# Substitutions in a helical minibinder against an Enterobacter PEGA domain protein

The starting design is a 70-residue minibinder that lays two helices against a mostly helical stretch of its target, a PEGA domain-containing protein from an unclassified Enterobacter.

Target sequence: MKKLSYNPPSINNNMNRLRQNLMHRLIKLTCAVNIMLITGCASSGYLVQYDSTPQSAMVICNGTQQGYTPLNLYYPKTVIDGSGDLYTQACQAVWASGASENYSQHIDTTRFPDGIKITAQRPDTDGYATDASADYQKKMNDEQIRQQNLQNFNQSMRAMQPKQTYCNQIGTQVFCNTY

Starting binder: SEEALRELEEMRQRVQAMQQREKQEVIQAISDPSASNEAVDEAIRHVLAMVAIGNQMLEIIENLEDELRA

Predicted structure:
């Protein structure tokens, strides 16, 4: 079995046999599993995706770096008031050049019940080429990762591909090939 | 046939060369101090589109190669 490129973390092969069996059963993916270990993909809060144009700006909230755009932050639903209004942390996007732009803090969650994306537009100040270059490098790297993931998925599917049978009818007879 | 597979390999090389030219050209556009922000944005949009189109062409070539070898 070759090392698979998977969307898993790096391989750690100390699974005991019981856990291997559970993983294979759970590959039906049910997803069901709330356990289990890996948590549900949806967070337990209201999603706010902080984005920017150009992308790859640092999101800083209350002076603390949160990560580069696009960035998902989750707010506890308990802080949404009875009218559905959410007032977020004070966040700003900061580009590599030093340009910055504040995010609006008010969100009407009744209009966007599943979450919202807010995008900071870079102000028209010096340093645009630096910040556009950071955006370009991020986007090109994302495309390379997507290609690698697709190639790794295809290799895994070929290794696990069930046999396929294609049939032709010639006259009254049917001829089938499996490969 | 071997001739068809050779033609596909030549197409692959042309697609990859196109992608490399586009990547080199965008670096020049980004580095040009006289370029407007809109020109930089268009250059970036263009190269990302051309690379994505090239990737789709490469996938088609791979699928055709697989069919020819089957």
């Amino acid at each position: 079995m070759k090392k698979l490129s998977y969307n898993p973390p790096s391989i750690n092969n100390n699974m005991n046999r019981l856990r291997q069996n559970l993983m294979h059963r759970l590959i039906k993916l049910t997803c069901a599993v709330n356990i289990m270990l890996i948590t549900g993909c949806a967070s337990s809060g209201y999603l706010v995706q902080y984005d920017s144009t150009p992308q790859s700006a640092m999101v800083i909230c209350n002076g603390t770096q949160q990560g580069y755009t696009p960035l998902n932050l989750y707010y506890p639903k308990t802080v949404i008031d009875g009218s559905g209004d959410l007032y977020t942390q004070a966040c700003q996007a900061v580009w590599a050049s030093g340009a910055s732009e504040n995010y609006s803090q008010h969100i009407d969650t009744t209009r966007f019940p599943d979450g919202i994306k807010i995008t900071a537009q870079r102000p028209d100040t010096d340093g645009y080429a630096t910040d556009a270059s950071a955006d370009y490098q991020k986007k090109m790297n994302d495309e390379q990762i997507r290609q690698q993931n697709l190639q790794n998925f295809n290799q895994s599917m070929r290794a696990m591909q069930p046999k396929q049978t294609y049939c032709n009818q010639i006259g009254t007879q049917v001829f089938c090939n499996t490969y | 046939s071997e001739e068809a597979l050779r033609e596909l390999e030549e197409m692959r090389q042309r697609v990859q060369a196109m992608q490399q030219r586009e990547k080199q050209e965008v670096i020049q556009a980004i580095s040009d101090p006289s370029a407007s922000n809109e020109a930089v944005d268009e250059a970036i949009r263009h190269v990302l589109a051309m690379v994505a189109i090239g990737n789709q062409m490469l996938e088609i070539i791979e699928n055709l190669e697989d069919e020819l070898r089957a």

From binder helix 1, K23, V26 and I30 rest against target M140, Y136 and S133, respectively. Helix 2 covers more ground. Its N37 and D41 meet target Y128, with D41 forming a hydrogen bond, and its I44, V47, L48 and V51 lie along target A132, Y136, K139 and M140. Farther on, binder N55 hydrogen-bonds to target E143, and binder E59 leans on target L150. All structures and binding changes here are computed predictions, not experimental observations.

## I44A

The first mutant carries I44A in helix 2 and is predicted to bind far more weakly than the start. The isoleucine sits against target A132 and Y136, and alanine's lone methyl group probably cannot fill that space. The mutant cannot be placed reliably on the target, so its contacts are unknown. The starting design remains the current lead.

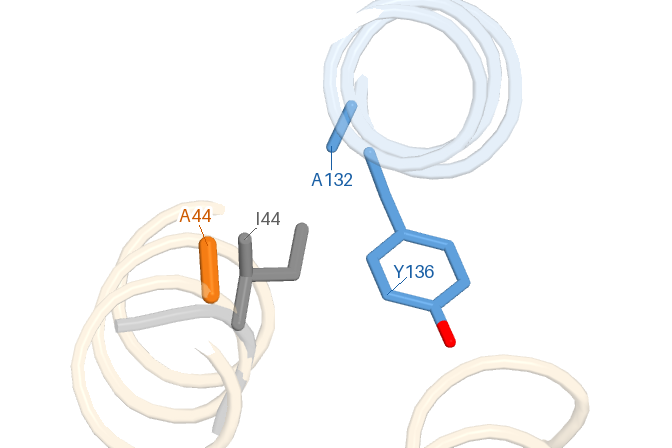
I44A laid onto the starting pose beside target A132 and Y136, with the old side chain in gray, the new one in orange and target residues in blue. The close-ups each come from a single predicted structure, whose polar contacts are dashed; some don't hold up in repeat predictions, and the text doesn't count them.

## N37H

With N37H in helix 2, predicted affinity rises sharply. Both side chains lie against target Y128, but the histidine also gains a backbone-mediated hydrogen bond to it. That bond and the flat imidazole ring may seat this end of the helix better.

The pose also shifts. Binder I30 reaches target A132 as I44 leaves it, and binder L48 reaches target M140. Binder D41 loses its hold on target Y128 and nears the like-charged target D135, so the gain is a net effect. This mutant becomes the current lead.

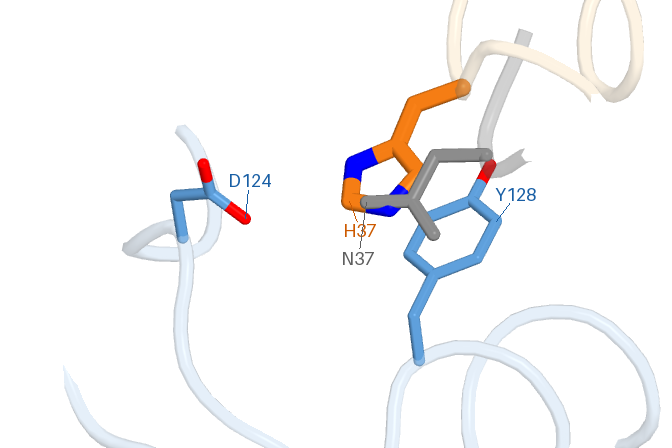
N37H with target D124 and Y128.

## E59L

E59L, farther along helix 2, leaves predicted binding about the same. In the current lead, the glutamate hydrogen-bonds to target N154, whereas leucine only grazes target Q151 and N154. The bond apparently adds little, perhaps because water satisfies these polar groups nearly as well. E59 stays.

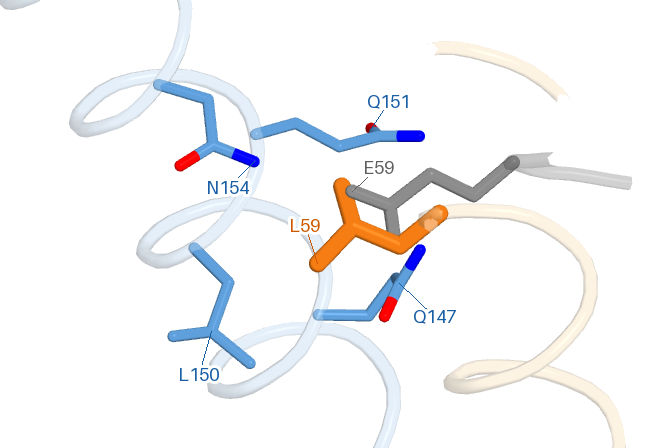
E59L with target Q147, L150, Q151 and N154.

## I27L

The helix 1 mutant I27L ranks about level with the current lead. Isoleucine just brushes target Y136, while leucine, branching one carbon farther out, settles against it. The fuller contact brings no evident benefit, and the substitution is dropped.

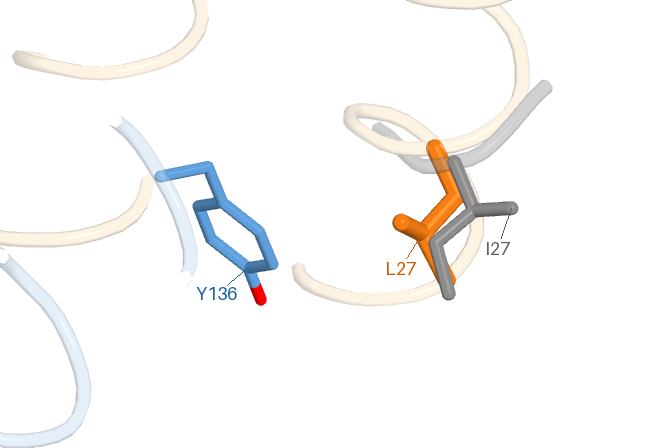
I27L beside target Y136.

## L48V

Shortening a helix 2 side chain with L48V is predicted to strengthen binding. Valine keeps both of leucine's partners, target K139 and M140, and the new contacts appear elsewhere. Binder D41 meets target T53 and recovers its hydrogen bond to target Y128, while binder I44 returns to target A132. The smaller residue may let the helix settle more closely. V48 joins H37 in the current lead.

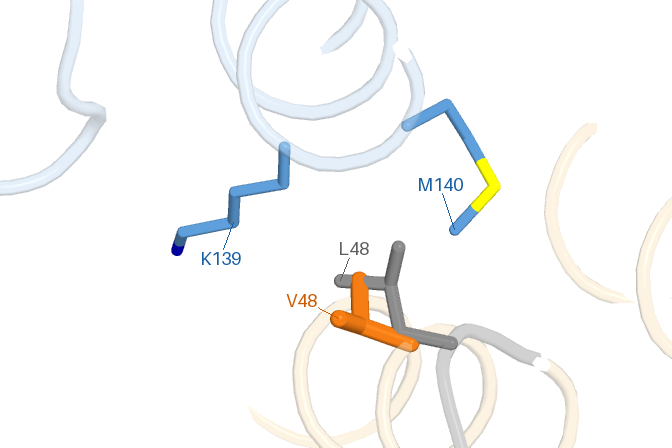
L48V with target K139 and M140.

## H37F

H37F is expected to hurt binding. Phenylalanine lies against target D124 and Y128, but the backbone hydrogen bond to Y128 is gone. Binder D41 also loses its bond to that tyrosine, and binder I30 parts from target S133. Since both asparagine and phenylalanine trail histidine, the position seems to favor a ring that is also polar. H37 is retained.

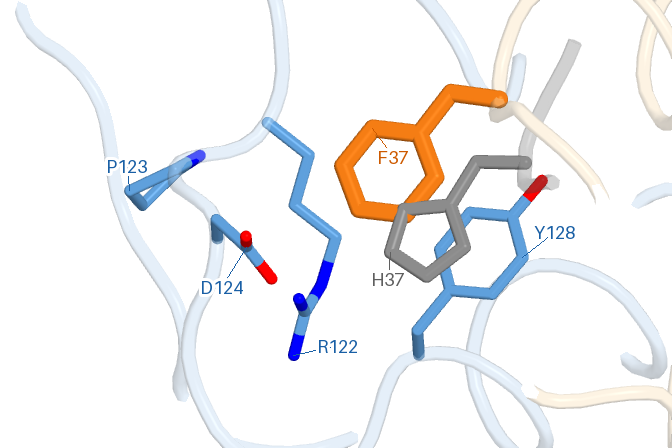
H37F with target R122, P123, D124 and Y128.

## I27L alongside V48

Repeating I27L on the lead that carries V48 again makes no real difference to predicted affinity. Here isoleucine already rests on target Y136, and leucine does likewise. The two isomers look interchangeable, and I27 stays.

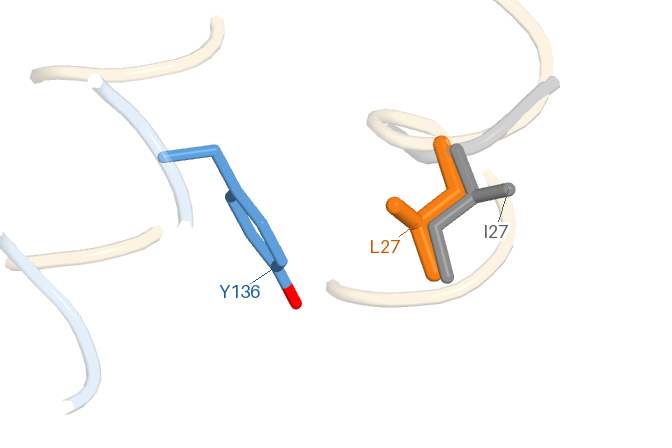
I27L in the V48 design, beside target Y136.

## R45D

The R45D mutant reverses a charge on helix 2 and is predicted to bind more tightly. Arginine makes only glancing contact with target K139, which is also positive, whereas aspartate forms a salt bridge with it. Trading possible repulsion for attraction is the likeliest explanation.

Other changes may contribute: binder K23 meets target M140, binder D66 pairs with target R158, and binder D41 no longer sits close to target D135. D45 is carried forward with H37 and V48.

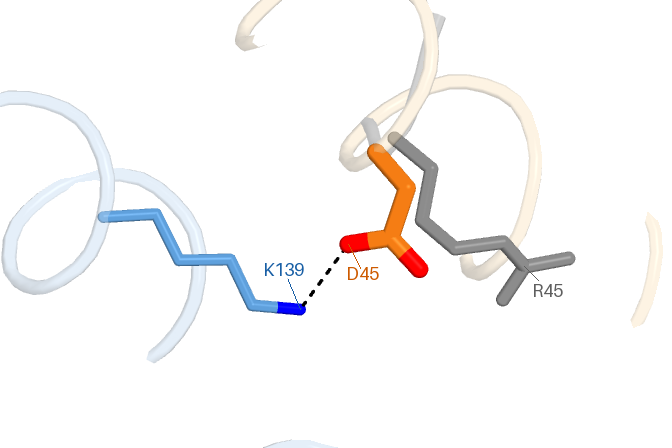
R45D beside target K139.

## I27M

Predicted binding holds steady with I27M. The longer, more flexible methionine contacts target Y136 just as isoleucine does, suggesting that side-chain shape matters little here. The current lead is unchanged.

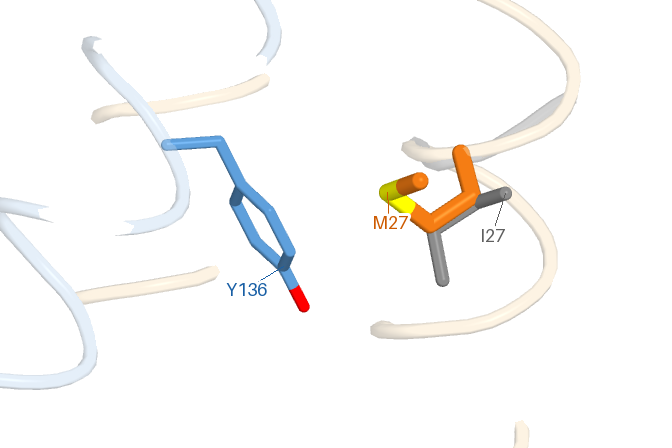
I27M beside target Y136, with the earlier binder laid onto the new pose.

## I30L

I30L, on helix 1, is predicted to weaken binding. Isoleucine spans target A129, A132 and Y136, while leucine keeps only A132 and adds S133. Binder V48 gains target Y136, but binder I27 loses it, and binder D41 no longer nestles against target T53 and Y128. Moving the branch point seems to disturb the fit of both helices, so I30 is kept.

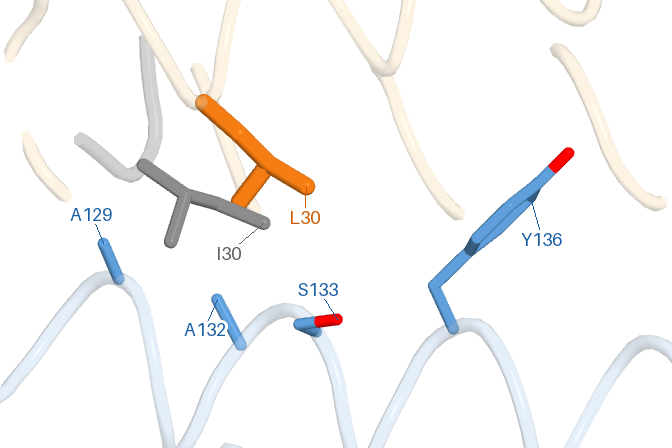
I30L with target A129, A132, S133 and Y136.

## V48L

Restoring the original leucine with V48L gives a mutant that ranks lower. In the current lead, valine contacts only target K139. Leucine also reaches target Y136 and M140, yet binder D41 loses its close fit against target Y128. As in the earlier comparison, extra bulk here appears to compromise the fit farther along the helix. V48 stays.

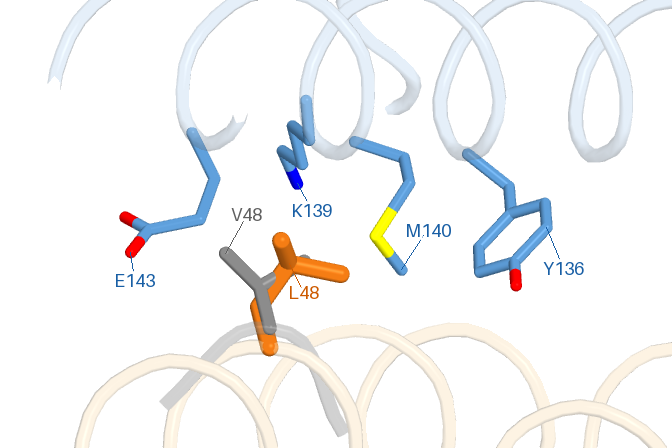
V48L with target Y136, K139, M140 and E143.

## V47E

Predicted affinity falls with V47E in helix 2. Valine only skims target Y136 and M140. Glutamate presses against Y136, probably at the cost of partly stripping water from a charge that has no partner. Binder K23, I27 and D41 also lose their packing against target M140, Y136 and Y128, respectively. The substitution is set aside.

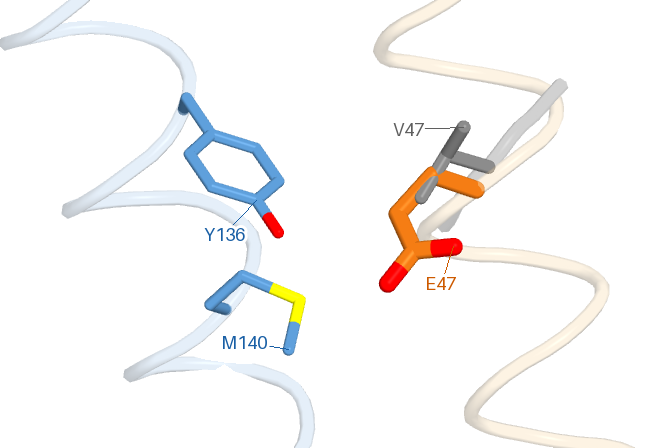
V47E with target Y136 and M140.

## I30F

I30F is expected neither to help nor to hurt appreciably. Phenylalanine keeps target A129, A132 and Y136 and adds S133. The binder shifts, with N55 gaining a hydrogen bond to target Q147 and D66 losing its salt bridge to target R158. Preserving isoleucine's partners may explain why phenylalanine is tolerated where leucine is not. The current lead keeps I30.

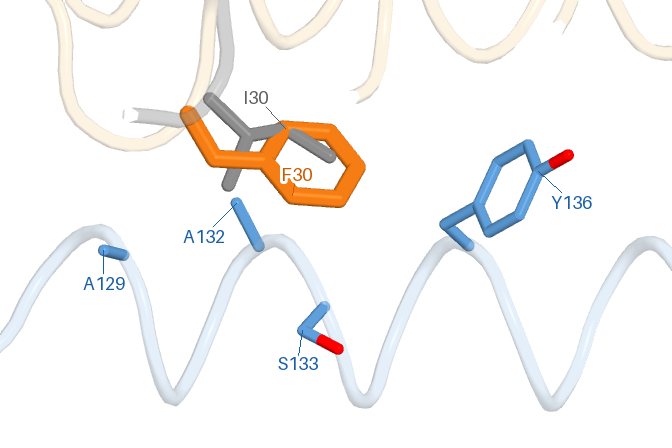
I30F with target A129, A132, S133 and Y136, the earlier binder overlaid on the new pose.

## I27V

The I27V mutant ranks about the same as the current lead. The shorter valine hardly reaches target Y136, and the distant salt bridge between binder D66 and target R158 drops out. Neither contact seems to carry much weight. I27 remains.

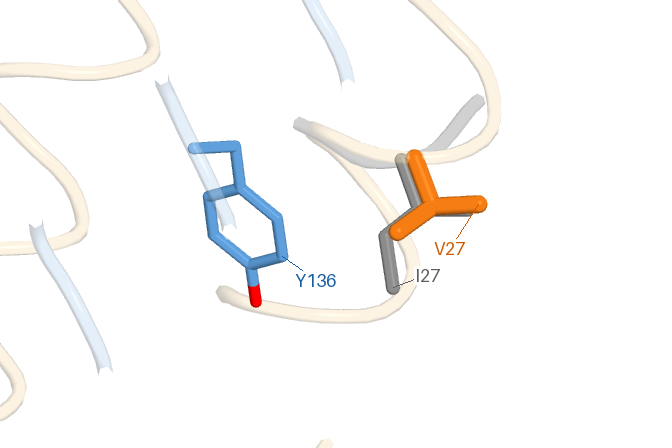
I27V beside target Y136.

## D66E

D66E, near the end of helix 2, leaves predicted affinity essentially unchanged. Glutamate keeps the charge, but the salt bridge to target R158 fades to a marginal contact, and binder E59 loses its hydrogen bond to target N154. This again suggests that the outlying polar contacts are dispensable. The substitution is not adopted.

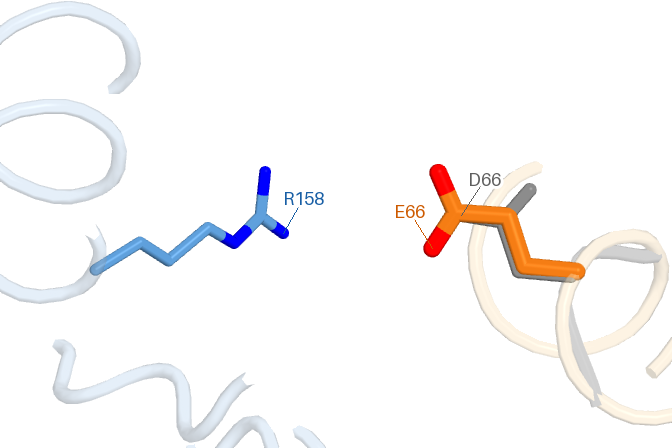
D66E beside target R158, with the earlier binder laid onto the new pose.

## N37H, R45D and L48V together

The best design overall combines N37H, R45D and L48V. It is predicted to bind far more tightly than the start, and its interface is modelled with confidence.

Final binder: SEEALRELEEMRQRVQAMQQREKQEVIQAISDPSASHEAVDEAIDHVVAMVAIGNQMLEIIENLEDELRA

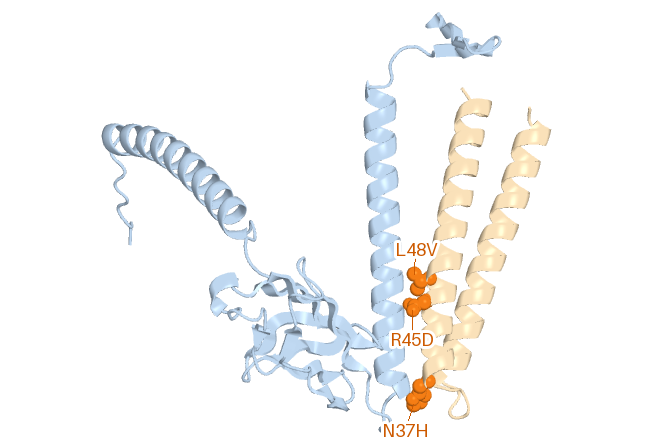
The final complex, with the target in pale blue, the binder in pale orange and the side chains that differ from the start as orange spheres.

## What this target wants from a binder

The predictions favor a binder anchored by helix 2 along target Y128 to M140. Binder position 44 appears to need a substantial hydrophobic side chain against target A132 and Y136, although only isoleucine and alanine are compared. Histidine is preferred at 37, where it joins binder D41 in hydrogen-bonding to target Y128. Beside target K139, the favored residues are an acidic aspartate at 45 and a compact valine at 48. On helix 1, position 30 does best with isoleucine or phenylalanine, both of which span target A129, A132 and Y136.

Binder position 27 accepts every hydrophobic residue tried, and the polar contacts at 59 and 66 can be lost at little predicted cost. The predictions argue against alanine at 44, asparagine or phenylalanine at 37, arginine at 45, glutamate at 47, and leucine at 30 or 48. Extra local contact is no assurance of a gain, particularly when it loosens the modelled fit around target Y128.